# An antibody Fv against a rhodanese domain

The target was a rhodanese domain-containing protein from Gammaproteobacteria, possibly a single domain of it: MLIIDVRTPEEFSAGHLKGAILIEYQNILEEIENYIDSKDAPIGLYCAAGIRSEFATQALLHHGYHQAVNLGSFTDLWQQYPQLRDESQ

The starting binder was an antibody Fv: VH: EVQLVQSGAEVKKPGESLKISCKGSGYTFTDYFIGWVRQMPGKGLEWMGLINPENSMTEYSPSFQGQVTISADKSITTAYLQWSSLKASDTAMYYCARVMNRDNVVFDSWGQGTLVTVSS VL: DIVMTQTPLSSPVTLGQPASISCRSSQSVRDSEDTSLLSWLQQRPGQPPRLLIYEASNRYSGVPDRFSGSGAGTDFTLKISRVEAEDVGVYYCMQGKKSPYTFGGGTKVEIK

A model of the two together, with the target as the first chain:
């Protein structure tokens, strides 16, 4: 699954999930093709509260990315899945 | 003063199109999401969707996806709710509401409502 | 979907007496900062909804201090310390944490 952080660069720099790529939510359609070859690729999106990632997820779904899913909040995912923590200081 | 002023009541027949409006004033329109909420006669409140007027990105409740179109024209600080083909079951009061902040959905200012009646 | 369940459905109250309305969510509505994303709305007869309480316990600007909210996570209460005639209407809780955003079924407050 490709994990996309749809927050701001400042938020991303302050901490993000391991292996996540940054695409601000308003740029999701413009930039997603840089990272995937197929619209069938599994894509998970998250942001701070889940609201920006819901906008982005629905945009992807409307444009044929049928495996896009909103993962919700960064902090919830960080707490719930220790294996996704990027603990660089 | 924050105000959301909606277009007037509508009486329509099944199969007709309709576009109702919600004009915001007294604040920076593009700083806040706008939501649409349905209230069927004698019933509770149902969230229909949101729009970010700055970039026109939309989010729909699954119950309303494909049933309505939400849009905005930020140059005239106005949001819209639109049907391509009305059904009798669309008879309801429709509210627009402003979302207080971007990190949670709290409707802090409400329009006066637009009554839509669809009957033959 | 997070289901919001309100009790009672109807609350007839003697003028000047307290009222208490319960709201329960099927999942926690806490955000990452432990804030409960729960709001309370009032709808007077023939009027649009009006925000009373946000984040479970914060009174919105212009709301009288006889309205108070409490609770966290999944269990929430709206209290009116002394019901006035203008408090007649339907009260809704709403969760703002997770799409689709959902309302409780409403509680009608009326003077008996």
């Amino acid at each position: 699954m490709l994990i996309i952080d749809v927050r701001t660069p400042e938020e991303f720099s302050a901490g993000h999930l391991k292996g996540a790529i940054l695409i601000e939510y308003q740029n999701i359609l413009e930039e997603i093709e840089n990272y995937i070859d197929s619209k069938d690729a599994p894509i998970g999106l998250y942001c701070a509260a889940g609201i920006r990632s819901e906008f982005a997820t629905q945009a992807l779904l409307h444009h044929g990315y049928h495996q896009a899913v909103n993962l919700g909040s960064f902090t919830d995912l960080w707490q719930q899945y220790p294996q996704l923590r990027d603990e660089s200081q | 003063e924050v105000q959301l002023v909606q277009s007037g009541a509508e009486v329509k027949k099944p199969g007709e199109s309709l576009k109702i409006s919600c004009k915001g004033s007294g604040y920076t329109f593009t700083d806040y999401f706008i939501g649409w909420v349905r209230q069927m006669p004698g019933k509770g409140l149902e969230w229909m969707g949101l729009i970010n007027p700055e970039n026109s990105m939309t989010e729909y409740s699954p119950s309303f996806q494909g049933q309505v179109t939400i849009s905005a024209d930020k140059s005239i600080t106005t949001a819209y709710l639109q049907w391509s083909s009305l059904k009798a079951s669309d008879t309801a009061m429709y509210y627009c509401a402003r979302v207080m902040n971007r990190d949670n959905v709290v409707f802090d200012s409400w329009g006066q409502g637009t009554l839509v009646t669809v009957s033959s | 979907d997070i289901v919001m369940t309100q009790t009672p459905l109807s609350s007839p109250v003697t003028l000047g007496q307290p009222a208490s309305i319960s709201c329960r969510s099927s999942q926690s509505v806490r955000d990452s900062e432990d804030t409960s994303l729960l709001s309370w709305l009032q709808q007077r007869p023939g009027q649009p909804p009006r925000l009373l309480i946000y984040e479970a316990s914060n009174r919105y600007s212009g709301v009288p201090d006889r309205f108070s909210g409490s609770g966290a996570g999944t269990d929430f209460t709206l209290k009116i310390s002394r019901v006035e005639a203008e408090d007649v209407g339907v009260y809704y809780c709403m969760q703002g944490k997770k799409s689709p955003y959902t309302f409780g079924g409403g509680t009608k407050v009326e003077i008996k």

Binder residues are marked HC (heavy chain) or LC (light chain) and numbered sequentially along each chain, not by an antibody convention. All structures and effects on binding were computed, so they are plausible estimates rather than measurements.

The site was largely helical. Target Phe55 lay among HC Phe33 of CDR-H1 and HC Leu50, Met57 and Glu59 of CDR-H2, while target Tyr25 formed hydrogen bonds with HC Asn52 and Asn55. The HC framework added hydrogen bonds to target Gln58 and His62. LC Ser32 and Ser99 rested against target Thr75 and Glu54, respectively.

Each mutant was built from the best design so far, the incumbent, and compared with it.

## The heavy chain around target Phe55 and Tyr25

With HC L50W, engagement with the target was predicted to be severely impaired. HC Leu50 had packed against target Phe55, and the mutant could not be placed reliably on the target. The much larger indole probably did not fit the available space, and leucine stayed.

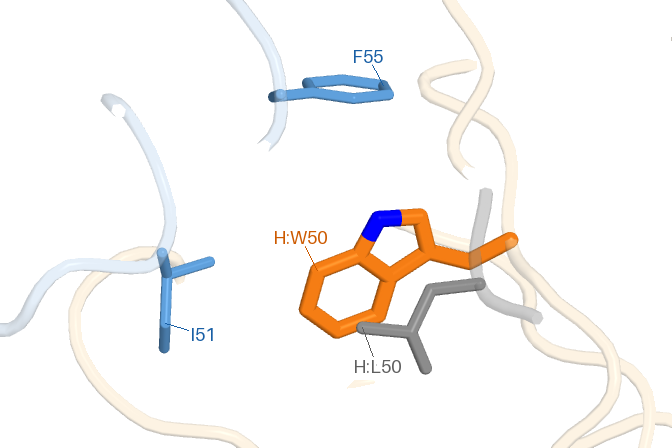
HC L50W is shown with target Ile51 and Phe55, with the old side chain in gray, the new one in orange and target residues in blue. Dashes in these pictures mark polar contacts in a single prediction; only those that persist from model to model count as bonds in the text.

The HC N52D mutant far outperformed the incumbent in predicted binding and replaced it. Aspartate kept the hydrogen bond that asparagine had made to target Tyr25. Two contacts also appeared in CDR-H3: HC Arg102 hydrogen-bonded to the same tyrosine, and HC Asp103 packed against target Ala49. A carboxylate is a strong acceptor for a phenolic hydroxyl, and it may also have helped settle the neighboring loop.

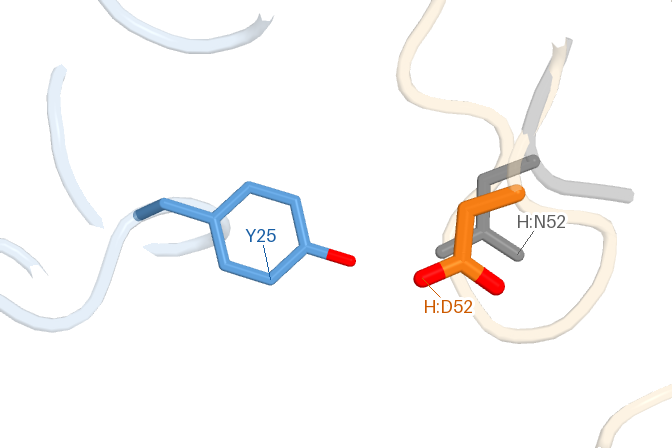
HC N52D is shown beside target Tyr25.

For HC F33S, modelled binding deteriorated sharply. The phenyl ring had lain against target Ile51 and Phe55, whereas serine gave no dependable binding geometry. A small polar side chain presumably could not cover these two hydrophobic residues, and the substitution was dropped.

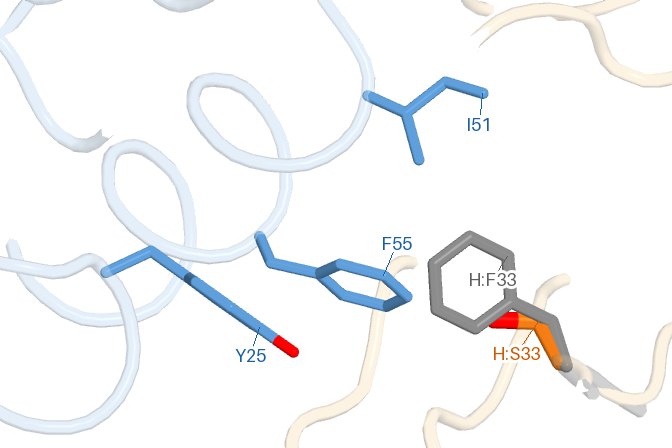
HC F33S is shown with target Tyr25, Ile51 and Phe55.

When the binder took on HC D52F, its computed engagement was greatly weakened. HC Asp52 had hydrogen-bonded to target Tyr25, but the mutant's placement was too uncertain to assign contacts. Phenylalanine cannot supply that bond, and its bulk may have added to the cost. Aspartate remained.

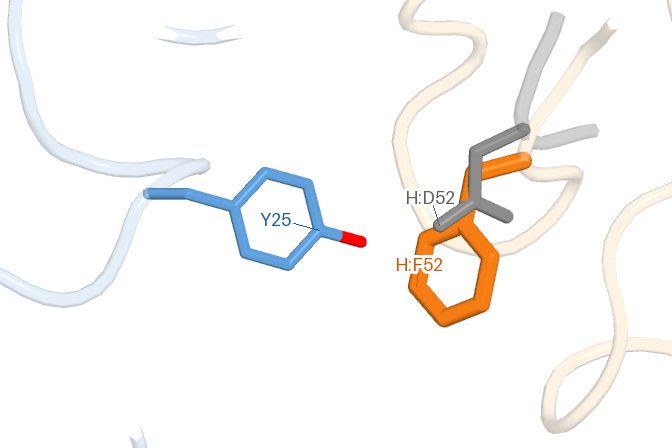
HC D52F is shown next to target Tyr25.

The HC F33Y mutant surpassed the incumbent in predicted binding and was carried forward. Tyrosine packed against target Ile51 and Phe55, just as phenylalanine had. Its hydroxyl made no identified hydrogen bond, so the contacts alone did not explain the gain.

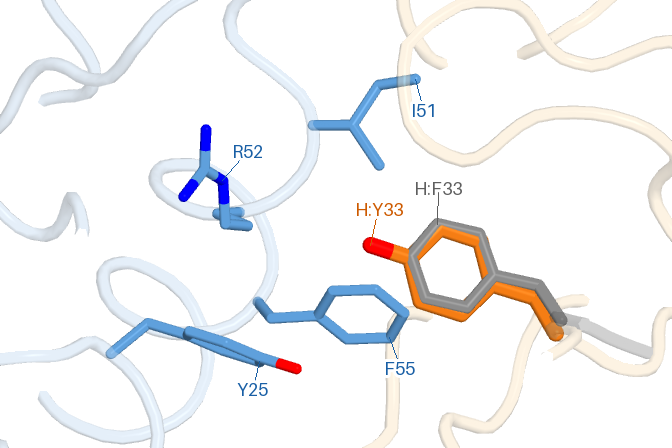
HC F33Y is shown among target Tyr25, Ile51, Arg52 and Phe55.

For HC Y33V, predicted binding fell steeply, and tyrosine was kept. Valine still touched target Phe55 but no longer reached Ile51. Hydrophobic character alone therefore seemed insufficient: the position apparently needed a ring broad enough to span both residues.

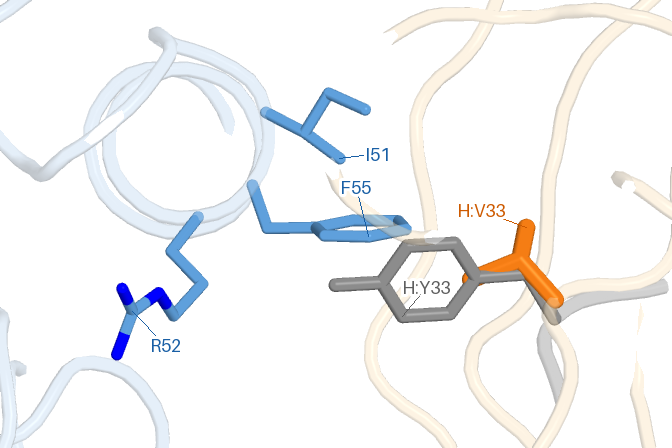
HC Y33V is shown with target Ile51, Arg52 and Phe55.

## The light chain near target Thr75

With LC S32Y, engagement was expected to stay about the same. Serine at this CDR-L1 position had contacted only target Thr75, while tyrosine also reached Ala48, Ala49 and Ser73. A wider footprint need not be a more favorable one, perhaps because immobilizing and desolvating a large side chain has its own cost. The incumbent kept its serine.

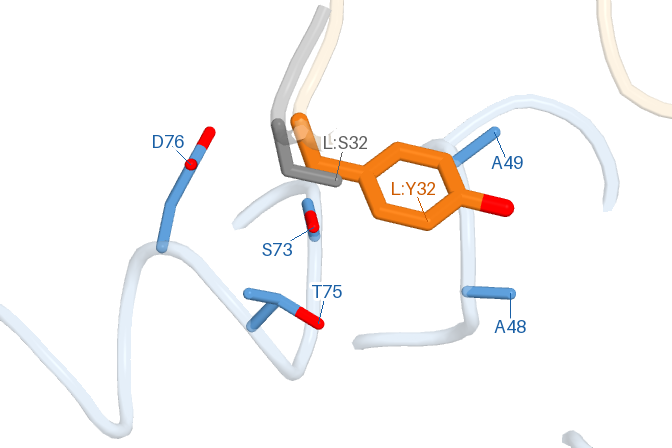
LC S32Y is shown with target Ala48, Ala49, Ser73, Thr75 and Asp76.

## The heavy chain across the target helices

The HC N55D mutant fell far short of the incumbent in modelled binding and was discarded. In the incumbent, HC Asn55 hydrogen-bonded to target Tyr25 and leaned on Gln26; with aspartate, no trustworthy arrangement emerged. A second negative charge close to HC Asp52 may have been unfavorable. The same chemical exchange thus had opposite predicted effects only three residues apart.

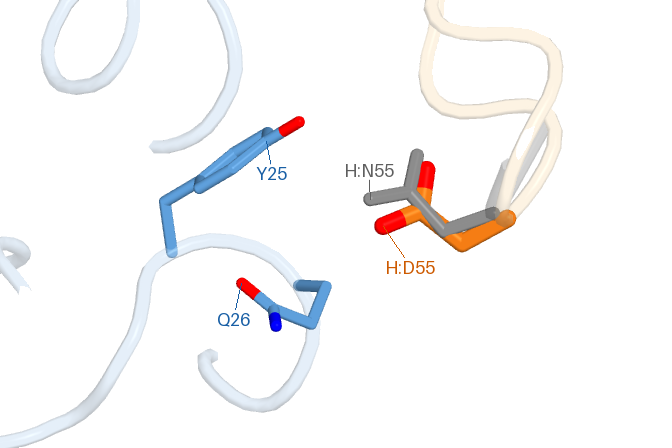
HC N55D is shown beside target Tyr25 and Gln26.

For HC M57I, computed binding deteriorated, so methionine stayed. It had stretched across target Tyr25, Gln26 and Phe55. Isoleucine lost the Gln26 contact, and the hydrogen bond from HC Asn55 to target Tyr25 also disappeared. The shorter, β-branched side chain probably followed this surface less well than flexible methionine did.

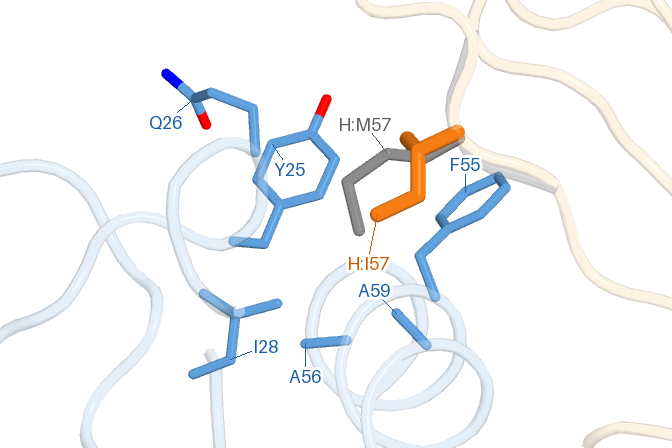
HC M57I is shown with nearby target residues, including Tyr25, Gln26 and Phe55.

When HC E59K was introduced, engagement was predicted to suffer badly. HC Glu59 had sat close to the like charge of target Glu54, so a positive residue might have seemed a natural fit. Lysine kept the packing against target Glu54, Phe55 and Gln58, but gained no identified salt bridge, and LC Ser99 lost its contact with Glu54. The long, charged side chain may have disturbed this junction of the two chains. The incumbent stood.

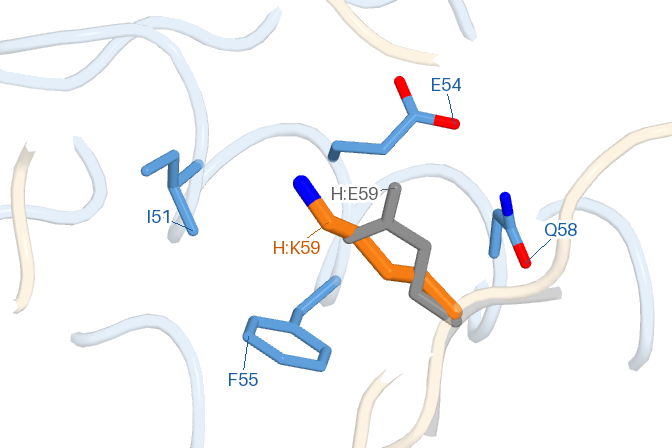
HC E59K is shown with target Ile51, Glu54, Phe55 and Gln58.

The HC Y33W mutant underperformed the incumbent in predicted binding and was not retained. Tryptophan preserved the contacts with target Ile51 and Phe55, reached Arg52 and hydrogen-bonded to Tyr25. Meanwhile, HC Asn55 lost its own bond to that tyrosine. The larger ring may have gained its contacts at the expense of the surrounding fit.

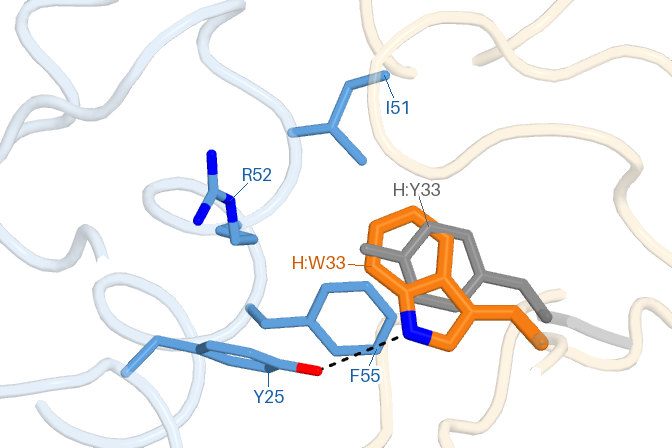
HC Y33W is shown among target Tyr25, Ile51, Arg52 and Phe55.

## CDR-H2 at target Tyr25, Gln26 and Glu54

For HC N55Q, modelled binding persisted essentially unchanged, and the incumbent kept its place. Glutamine packed against target Tyr25 and Gln26 without asparagine's hydrogen bond. That bond therefore seemed replaceable by packing, and its loss alone may not have explained the results for HC M57I and Y33W.

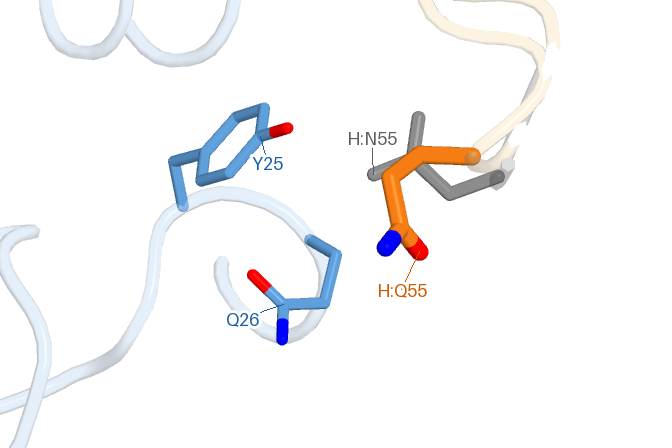
HC N55Q is shown next to target Tyr25 and Gln26.

With HC D52G, predicted engagement was heavily impaired, and aspartate was retained. Glycine gave up the hydrogen bond to target Tyr25 and only grazed Phe55. Together with the phenylalanine mutant, this suggested that the position needed a compact hydrogen-bonding side chain, although glycine may also have loosened the loop.

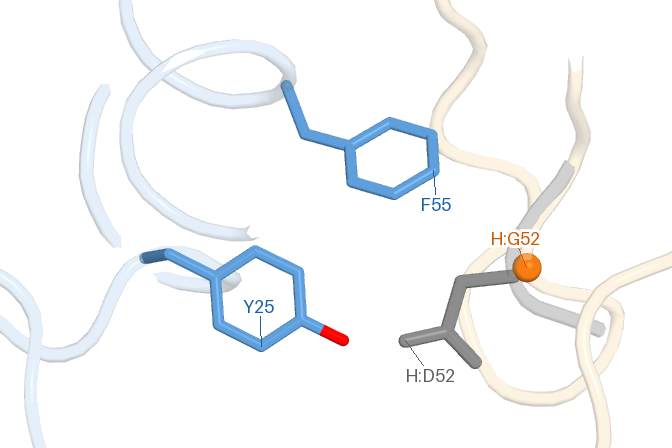
HC D52G is shown with target Tyr25 and Phe55.

The HC N55Y mutant outperformed the incumbent in computed binding and succeeded it. Like glutamine, tyrosine packed against target Tyr25 and Gln26 without asparagine's hydrogen bond. Its broad, rigid ring probably made better use of that surface while adding no charge.

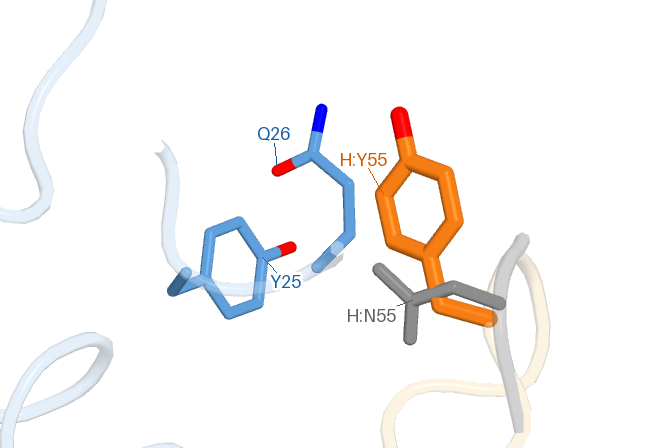
HC N55Y is shown beside target Tyr25 and Gln26.

For HC E59V, predicted binding improved, and the substitution was kept. Valine maintained the packing against target Glu54, Phe55 and Gln58 while removing the negative charge beside Glu54. Since lysine had also removed that charge, relief of repulsion was unlikely to be the whole explanation. A compact, nonpolar side chain apparently suited the space beside target Phe55 better than either charged one.

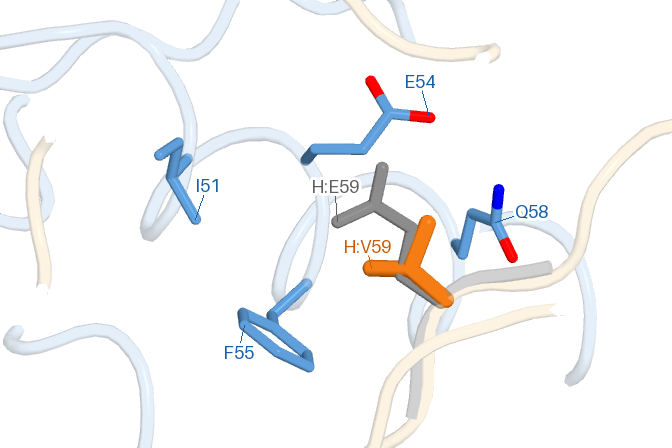
HC E59V is shown with target Ile51, Glu54, Phe55 and Gln58.

## The interface as a whole

The best design combined HC F33Y, N52D, N55Y and E59V: VH: EVQLVQSGAEVKKPGESLKISCKGSGYTFTDYYIGWVRQMPGKGLEWMGLIDPEYSMTVYSPSFQGQVTISADKSITTAYLQWSSLKASDTAMYYCARVMNRDNVVFDSWGQGTLVTVSS VL: DIVMTQTPLSSPVTLGQPASISCRSSQSVRDSEDTSLLSWLQQRPGQPPRLLIYEASNRYSGVPDRFSGSGAGTDFTLKISRVEAEDVGVYYCMQGKKSPYTFGGGTKVEIK

It was predicted to bind far better than the starting Fv, and its interface was modelled with confidence.

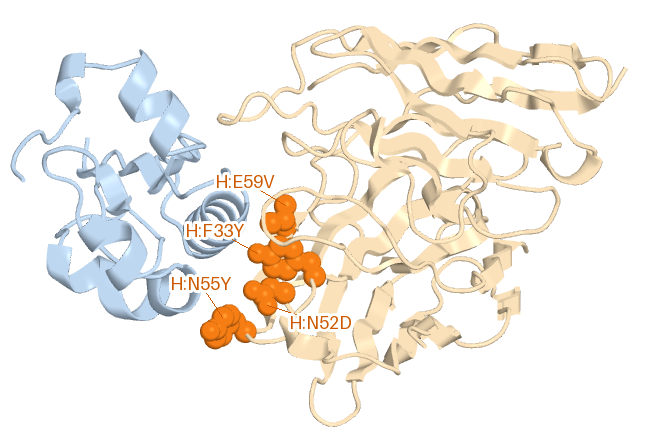
The whole final complex is shown with the target in pale blue, the binder in pale orange and the side chains that differ from the start as orange spheres.

The predictions favored a binder whose heavy chain gathered around target Phe55 and Tyr25. Around Phe55, they preferred an aromatic ring at HC 33, ideally tyrosine, that also covered target Ile51, along with leucine at HC 50 and a small nonpolar valine at HC 59. Around Tyr25, they preferred a hydrogen-bonding aspartate at HC 52, accompanied by HC Arg102, and a neutral residue at HC 55, with tyrosine the best of those tried. Flexible HC Met57 bridged the two patches. The light chain made few contacts, and enlarging LC 32 brought no clear benefit.

The predictions disfavored small side chains at HC 33, tryptophan at HC 33 or 50, loss of the polar side chain at HC 52, aspartate at HC 55, isoleucine at HC 57, and glutamate or especially lysine at HC 59. Overall, they rewarded a side chain's fit in size and charge more than the number of target residues it touched.